# Mutating a nanobody against a VRR-NUC domain protein

Target, a VRR-NUC domain-containing protein from a marine sediment metagenome: MAAKRKAQQQAPISEKAFQAQIVDAARALSWYVFHVYDSRRSSTGFPDLELIRGATMLRLEVKTEDGVVADEQQAYIDRLNQVKYVVADVVRPSHWDEVLDTLKRAAR

Starting nanobody: QVQLQESGGGLVQAGGSLRLSCAASERTFSDYSMGWFRQGPGKEREFAAAISWDGGSTYYADSVKGRFTISRDNDKNTVYLQMNSLKPDDTAVYYCAALNSKLNLLIYFPDAYDYWGQGTQVTVSS

Modelled complex:
């Protein structure tokens, strides 16, 4: 059965726009926000965002829906998840509801 | 909605092994990340281990890393905790919990887990 239902989707949200959406929500929910990037100097896969509230740190690598996670980025995320009170992950626009839920509920 | 039942607890000597199971009643078990938490005598409930909804990522507290292994079988709606090299400090009630999230961001936070089992007692004698 041909999938003619693959009609044009709406233009995907850019990585920059999705990042701004996360930042705005995090600030509204009292997270301290850093943009820890400017990747012209970075070769390590350092996550784009650092969010701090109370004793919790979130480290988020922001990608478009189809964006590739480099091996270096994934290795660094895996390392961060070994650190007590740090949670790191890759987030994409389709994850928005869960990202927002995380920002509301994360308290360690 | 989701009912969780732990089993496999019991009495074991230090250095021994136990395997805990947590059976879930929900047809959409594969939508849930699963965690094991434990509460020792006079202590607060603490994170022990978790596994992502798709089984691709596992997470361990420092105190159990290298000794405990979490796994899941989505066909059986079951998550397992293999506990090796058990110590008296591992004595606790072990709780299984389910997290309705596609991300791993909430995996460590007990307040984020939507459903909890009744717990199974593990006692490690010296």
């Amino acid at each position: 059965m041909a999938a003619k239902r693959k009609a044009q989707q709406q233009a995907p949200i850019s990585e920059k726009a999705f990042q701004a959406q996360i930042v705005d929500a995090a600030r509204a929910l009292s997270w301290y926000v850093f943009h820890v990037y400017d990747s012209r100097r970075s070769s390590t896969g350092f996550p784009d965002l650092e969010l701090i509230r109370g004793a919790t740190m979130l480290r988020l690598e922001v990608k478009t829906e189809d964006g590739v996670v480099a091996d270096e980025q994934q290795a660094y995320i895996d390392r961060l998840n070994q650190v007590k009170y740090v949670v790191a992950d890759v987030v994409r626009p389709s994850h928005w509801d869960e990202v927002l839920d995380t920002l509301k509920r994360a308290a360690r | 909605q989701v009912q969780l039942q732990e089993s496999g607890g019991g009495l074991v000597q230090a250095g021994g092994s136990l395997r805990l199971s947590c059976a879930a009643s929900e047809r959409t078990f594969s939508d849930y990340s699963m965690g094991w938490f434990r509460q020792g005598p006079g202590k607060e409930r603490e994170f022990a281990a978790a596994i992502s909804w798709d089984g691709g990522s596992t997470y361990y507290a420092d105190s159990v890393k290298g000794r405990f292994t979490i796994s899941r079988d989505n066909d059986k709606n079951t998550v397992y905790l293999q506990m090796n090299s058990l110590k008296p400090d591992d004595t606790a009630v072990y709780y299984c919990a389910a997290l309705n999230s596609k991300l791993n961001l909430l995996i460590y936070f007990p307040d984020a887990y939507d459903y909890w089992g009744q717990g199974t007692q593990v006692t490690v004698s010296s």

The site combines target strands, including Val87 to Val91, with a helical face running from His95 to Ala106. The nanobody meets it mainly through its CDR3 loop, where all mutations lie unless noted. Every structure and binding effect here is computed, and none is measured. Numbering is sequential along each chain, not an antibody scheme. Each candidate is compared with the working design, the best so far.

## Serine 101 to histidine, asparagine 104 to threonine

Q: Binder Ser101 hydrogen-bonds to target Glu98, and Asn104 makes a backbone hydrogen bond to target Asp89. Is this pair of mutations likely to make the binder stickier?

A: Yes, likely stickier, and both carry forward. His101 packs against target Glu98 and Asp101 and hydrogen-bonds to the latter. Thr104 keeps the backbone bond and adds another to Asp89. Both plausibly suit these acidic partners, but their contributions cannot be separated.

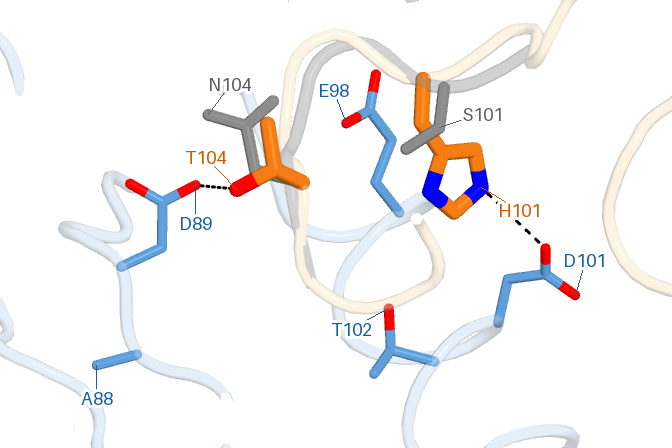
Serine 101 to histidine and asparagine 104 to threonine near target Asp89, Glu98 and Asp101, with old side chains gray, new ones orange and target residues blue. Here and below, any dashes link polar atoms that lie close in one sampled model; the description keeps to bonds found in a majority of the models.

## Serine 52 to arginine, tyrosine 108 to leucine

Q: Binder Ser52, in CDR2, has no lasting target contact, while Tyr108 rests on target Val87. Do these mutations damage the interface?

A: No, they likely benefit binding, and both join the working design. Leu108 still rests on Val87, and Arg52 finds no stable partner. The contacts do not explain the gain.

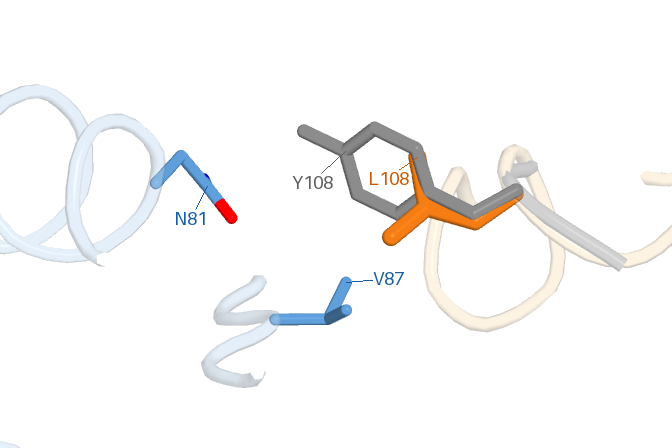
Tyrosine 108 to leucine, beside target Asn81 and Val87.

## Leucine 105 to isoleucine

Q: Binder Leu105 nestles among target Leu60, Val87, Ala88, Asp89 and Thr102. Does isoleucine retain, exceed or fall short of the working design's binding?

A: It is predicted to fall far short, with no reliable binding pose. Isoleucine is equally greasy but branches nearer the backbone, so shape probably matters in this pocket.

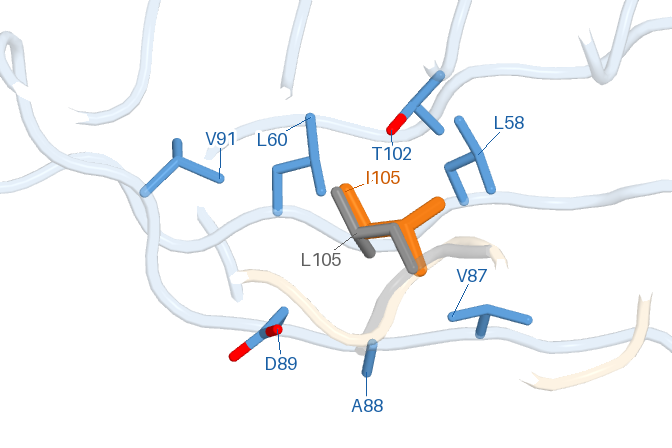
Leucine 105 to isoleucine, among target Leu60, Val87, Asp89 and Thr102.

## Leucine 103 to phenylalanine, leucine 106 to glutamine

Q: Binder Leu103 contacts target Val91, His95 and Glu98, while Leu106 lies against target Asp101, Thr102, Arg105 and Ala106. What happens to complex formation?

A: It is predicted to be strongly disfavoured, and no convincing arrangement emerges. Extra bulk at 103, polarity at 106, or both could be responsible.

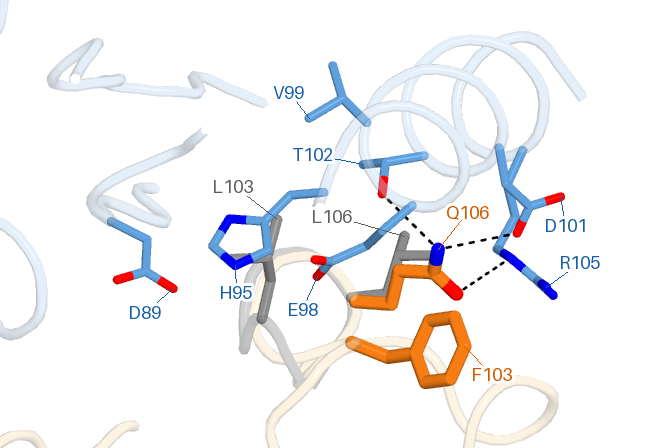
Leucine 103 to phenylalanine and leucine 106 to glutamine, near target His95, Glu98 and Thr102.

## Leucine 106 to serine

Q: Binder Leu106 covers the target helix from Asp101 to Ala106. Is serine better, worse or a tie?

A: Far worse, by prediction. Ser106 hydrogen-bonds to target Thr102, and binder Asp111 gains a salt bridge to target Arg108, but binder Leu105 loses target Val87 and Ala88. The polar gains apparently cannot replace the packing.

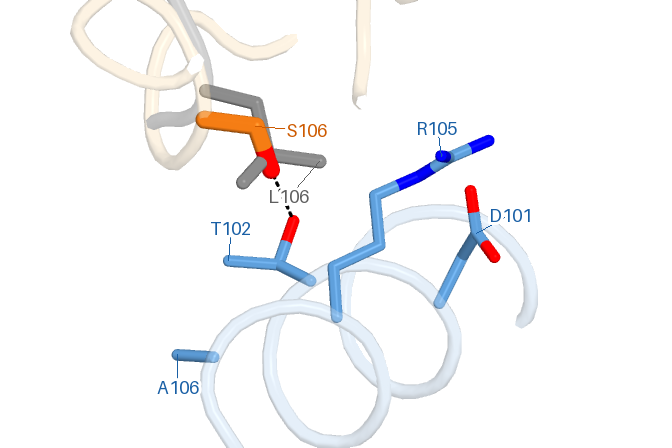
Leucine 106 to serine, against target Asp101, Thr102, Arg105 and Ala106.

## Leucine 108 to glutamate

Q: Binder Leu108 sits on target Val87. Is glutamate likely to make the binder stickier?

A: No, likely less sticky. Glu108 forms a salt bridge with target Arg108, but binder His101 loses target Asp101, and binder Leu105 loses target Ala88. An exposed charge pair seems a poor trade for covering valine.

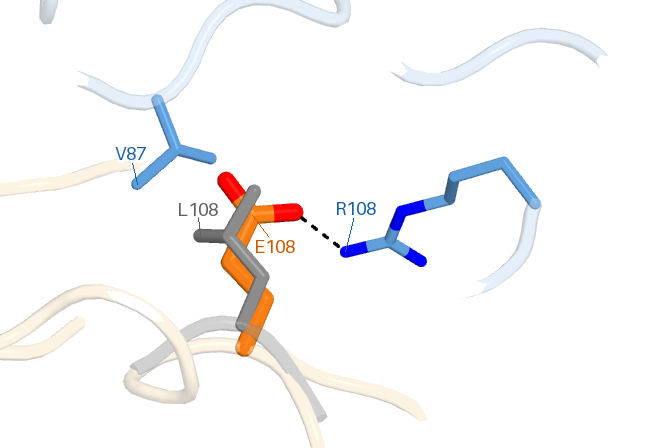
Leucine 108 to glutamate, with target Val87 and Arg108.

## Leucine 105 to tyrosine, leucine 106 to phenylalanine

Q: Binder Leu105 fills the pocket beside target Val87, and Leu106 lies on the helix at target Thr102. Do two aromatic rings damage the interface?

A: Yes, binding likely suffers badly, and the nanobody cannot be placed with confidence. One or both rings may be too large.

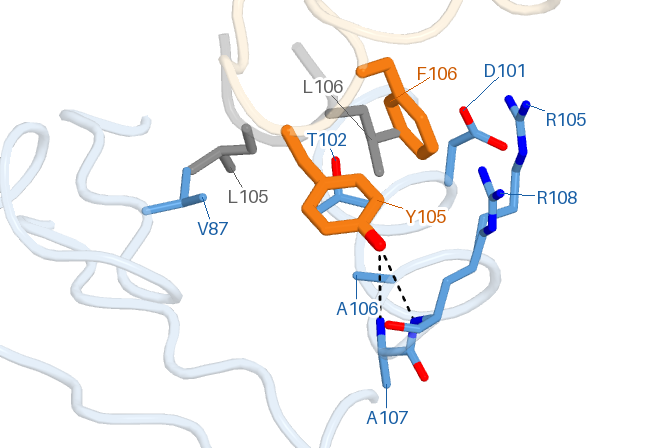
Leucine 105 to tyrosine and leucine 106 to phenylalanine, near target Val87, Thr102 and Ala106.

## Leucine 106 to isoleucine, leucine 108 to lysine

Q: Binder Leu106 spans four residues of the target helix, and Leu108 covers target Val87. Does this candidate retain, exceed or fall short of the working design's binding?

A: It is predicted to fall short. Ile106 keeps only target Thr102, Lys108 merely grazes the area around target Val87, and binder His101 stops packing against target Asp101. Thinner packing at either mutated position could explain the loss.

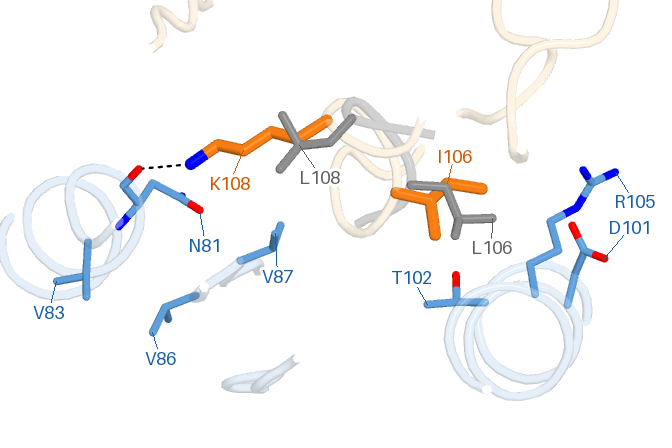
Leucine 106 to isoleucine and leucine 108 to lysine, near target Asn81, Val87 and Thr102.

## Leucine 105 to threonine, leucine 106 to glycine

Q: Binder Leu105 and Leu106 together bridge the target's strands and helix, both touching its Thr102. How does complex formation respond?

A: It is predicted to be heavily disfavoured, with no dependable pose. Both mutations remove nonpolar surface, probably leaving the site underfilled.

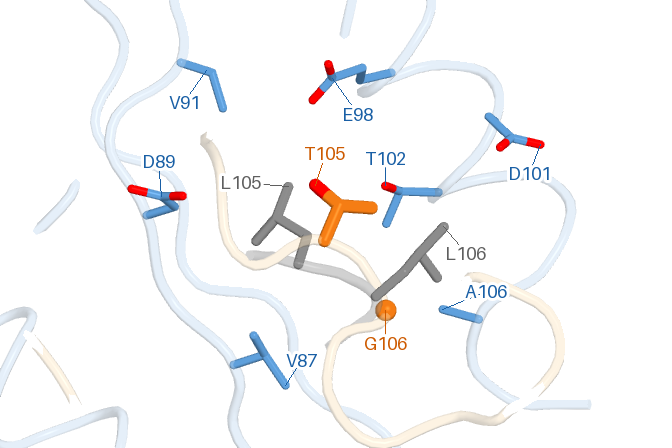
Leucine 105 to threonine and leucine 106 to glycine, laid onto the earlier design's pose near target Val87, Asp89 and Thr102.

## Leucine 103 to aspartate

Q: Binder Leu103 leans on target Val91, His95 and Glu98, and its backbone bonds to Glu98. Is aspartate better, worse or a tie?

A: Much worse in the model, which finds no settled complex. Aspartate probably gives up hydrophobic packing while bringing negative charge close to target Glu98.

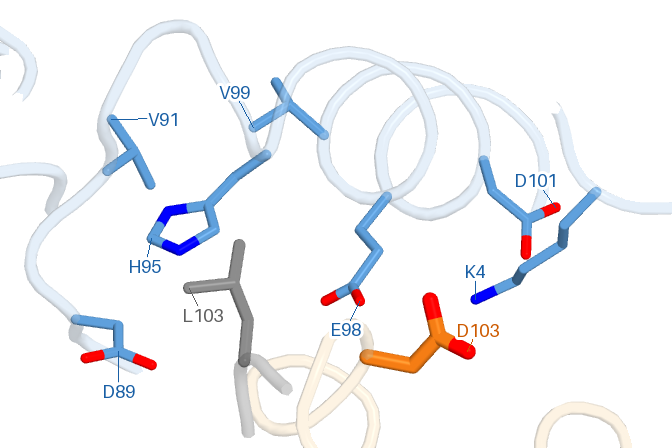
Leucine 103 to aspartate, laid onto the earlier design's pose near target Val91, His95 and Glu98.

## Threonine 104 to serine, phenylalanine 109 to tyrosine

Q: Binder Thr104 hydrogen-bonds twice to target Asp89, and Phe109 touches target Ala106. Are these mutations likely to make the binder stickier?

A: No, likely far less sticky, with no trustworthy pose. Losing a methyl group might loosen the loop, or the added hydroxyl might fit poorly, but neither is tested alone.

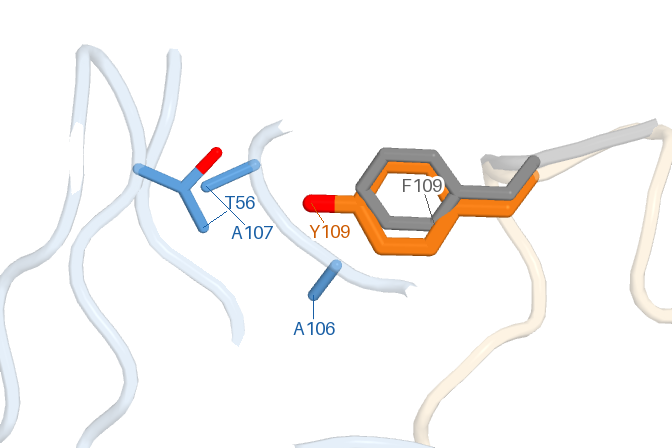
Phenylalanine 109 to tyrosine, laid onto the earlier design's pose near target Thr56 and Ala106.

## Leucine 105 to isoleucine, alanine 112 to proline

Q: Binder Leu105 occupies the pocket by target Leu60, while Ala112 only brushes target Arg105. Does this pair damage the interface?

A: Yes, binding likely suffers severely, and no clear pose remains. Isoleucine 105 does that by itself, so we learn little about proline.

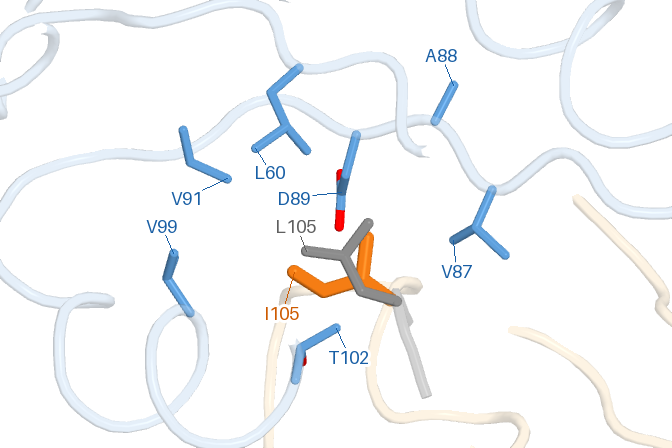
Leucine 105 to isoleucine, surrounded by target Leu60, Val87, Val91 and Thr102.

## Histidine 101 to arginine

Q: Binder His101 packs against target Glu98 and Asp101, hydrogen-bonding to the latter. Does arginine retain, exceed or fall short of that binding?

A: It is predicted to fall short. Arg101 keeps Glu98 and forms a salt bridge with target Asp101, but it also approaches target Arg105, and binder Leu106 loses target Asp101. Repulsion between the arginines may outweigh the bridge.

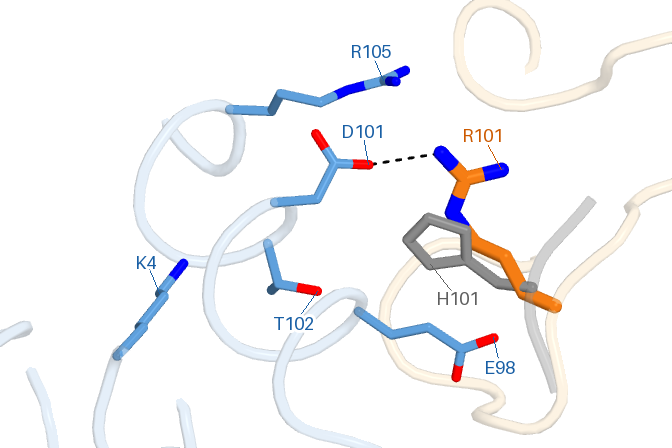
Histidine 101 to arginine, near target Glu98, Asp101 and Arg105.

## Phenylalanine 109 to tryptophan

Q: Binder Phe109 rests against target Ala106. What does tryptophan do to complex formation?

A: Complex formation is predicted to be strongly disfavoured. The pose shifts, with Trp109 against target Tyr85, Val86, Val87 and Arg108. Binder Arg52 gains a salt bridge to target Glu98, but binder His101 loses Glu98 and its hydrogen bond to target Asp101. The larger ring probably cannot fit the original arrangement.

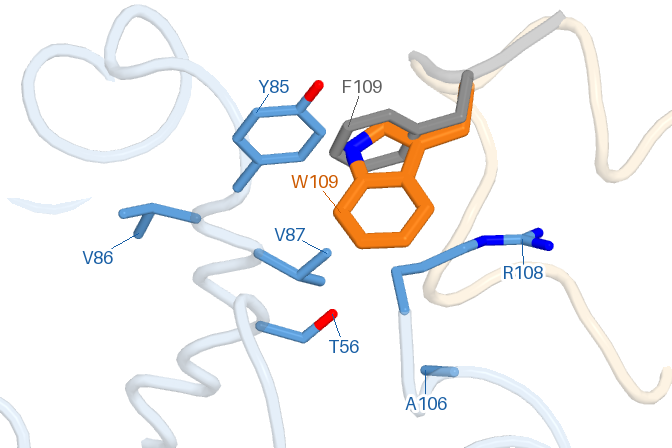
Phenylalanine 109 to tryptophan, with the old binder laid onto the new pose, near target Tyr85, Val87, Ala106 and Arg108.

## Alanine 112 to glycine

Q: Binder Ala112 makes only glancing contact with target Arg105. Is glycine better, worse or a tie?

A: Better, by prediction, and it enters the working design. The Gly112 backbone hydrogen-bonds to target Arg105, and binder Asp114 gains a salt bridge to the same residue, although binder Leu106 loses target Asp101. Removing the methyl group may let the loop settle around the arginine.

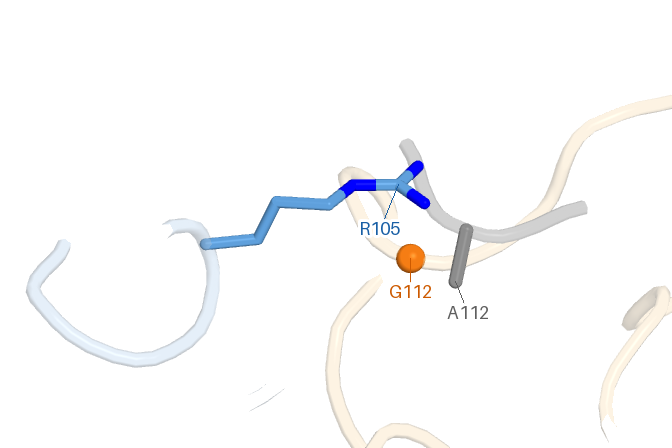
Alanine 112 to glycine, beside target Arg105.

## Histidine 101 to aspartate, isoleucine 107 to phenylalanine

Q: Binder His101 engages target Glu98 and Asp101, while Ile107 has no persistent target contact. Are these mutations likely to make the binder stickier?

A: No, likely much less sticky, with no credible pose. An acid facing two acids is the natural suspect, though phenylalanine may also disturb the loop.

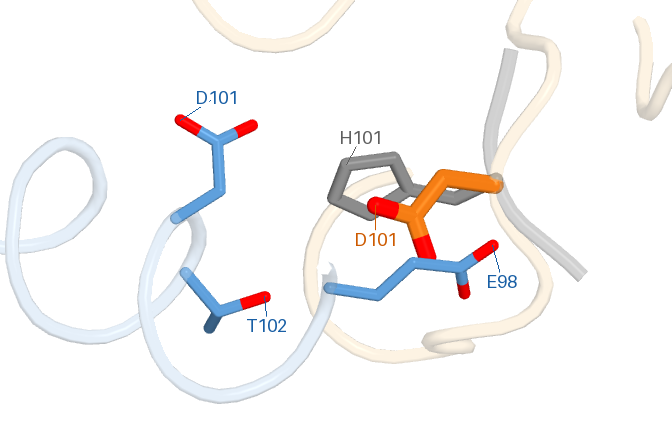
Histidine 101 to aspartate, laid onto the earlier design's pose near target Glu98 and Asp101.

## Leucine 106 to glutamine

Q: Binder Leu106 now contacts target Thr102, Arg105 and Ala106. Does glutamine alone damage the interface?

A: Yes, binding likely suffers greatly, and the pose becomes uncertain. As with serine, a polar group seems unsuited to this patch. Glutamine could therefore account for the earlier loss alongside phenylalanine 103.

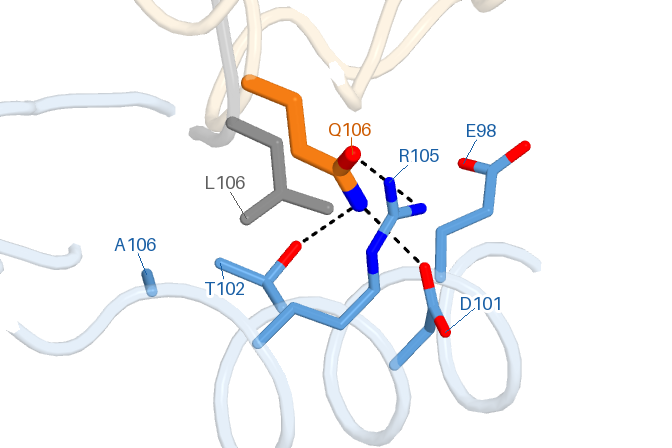
Leucine 106 to glutamine, near target Thr102, Arg105 and Ala106.

## Leucine 108 to glutamate, glycine 112 to aspartate

Q: Binder Leu108 covers target Val87, and the Gly112 backbone bonds to target Arg105. Does this candidate retain, exceed or fall short of the working design's binding?

A: It is predicted to fall far short, without a reliable pose. Glutamate alone cost less in an earlier working design, which hints that aspartate adds harm despite the nearby arginine.

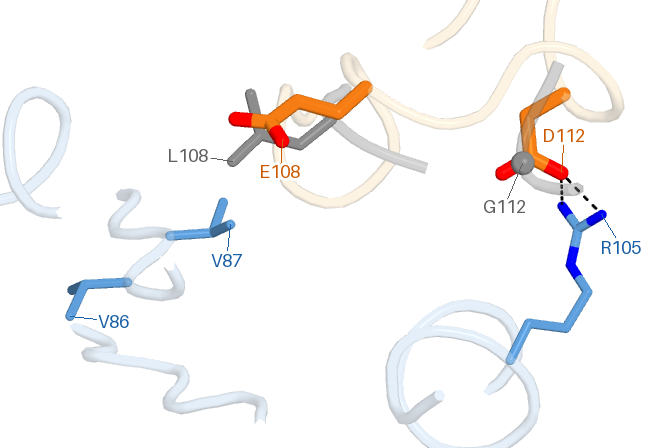
Leucine 108 to glutamate and glycine 112 to aspartate, near target Val87 and Arg105.

## Leucine 105 to valine, glycine 112 to glutamine

Q: Binder Leu105 reaches target Leu60 and Val87, and Gly112 bonds to target Arg105. What happens to complex formation?

A: It is predicted to be sharply disfavoured, with no convincing placement. Valine branches early, like isoleucine, and may fit the pocket poorly, while glutamine could crowd Arg105.

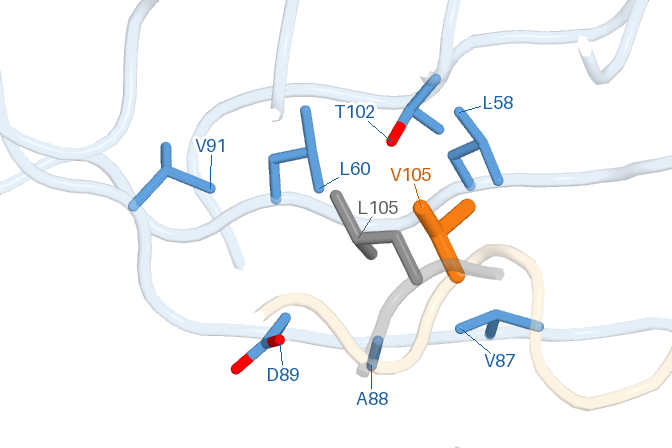
Leucine 105 to valine, among target Leu60, Val87, Asp89 and Thr102.

## The final design and what the target wants

The best design overall: QVQLQESGGGLVQAGGSLRLSCAASERTFSDYSMGWFRQGPGKEREFAAAIRWDGGSTYYADSVKGRFTISRDNDKNTVYLQMNSLKPDDTAVYYCAALNHKLTLLILFPDGYDYWGQGTQVTVSS

It carries serine 52 to arginine, serine 101 to histidine, asparagine 104 to threonine, tyrosine 108 to leucine and alanine 112 to glycine. It is predicted to bind far better than the starting nanobody, with moderate confidence in the modelled interface.

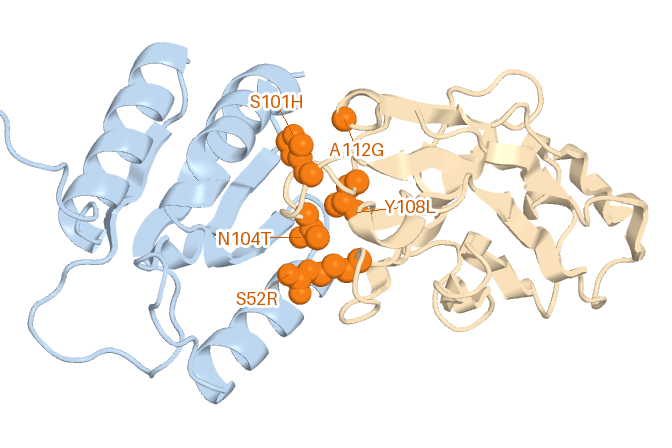
The whole final complex, with the target pale blue, the binder pale orange and side chains that differ from the start as orange spheres.

The predictions favour a hydrophobic CDR3 core: binder Leu103 by target Val91 and His95, Leu105 in the pocket by target Leu60 and Val87, and Leu106 on the helix at target Thr102. Binder Leu108 covers target Val87, and Phe109 meets target Thr56 and Ala106.

Around that core, they favour compact hydrogen-bonding residues, with binder His101 facing target Glu98 and Asp101, and Thr104 facing target Asp89. Glycine at binder 112 appears to help the backbone and Asp114 engage target Arg105.

They argue against polar or charged replacements for the core leucines, isoleucine at 105, tryptophan at 109 and arginine at 101. A new salt bridge is not predicted to pay when it comes at the cost of existing packing.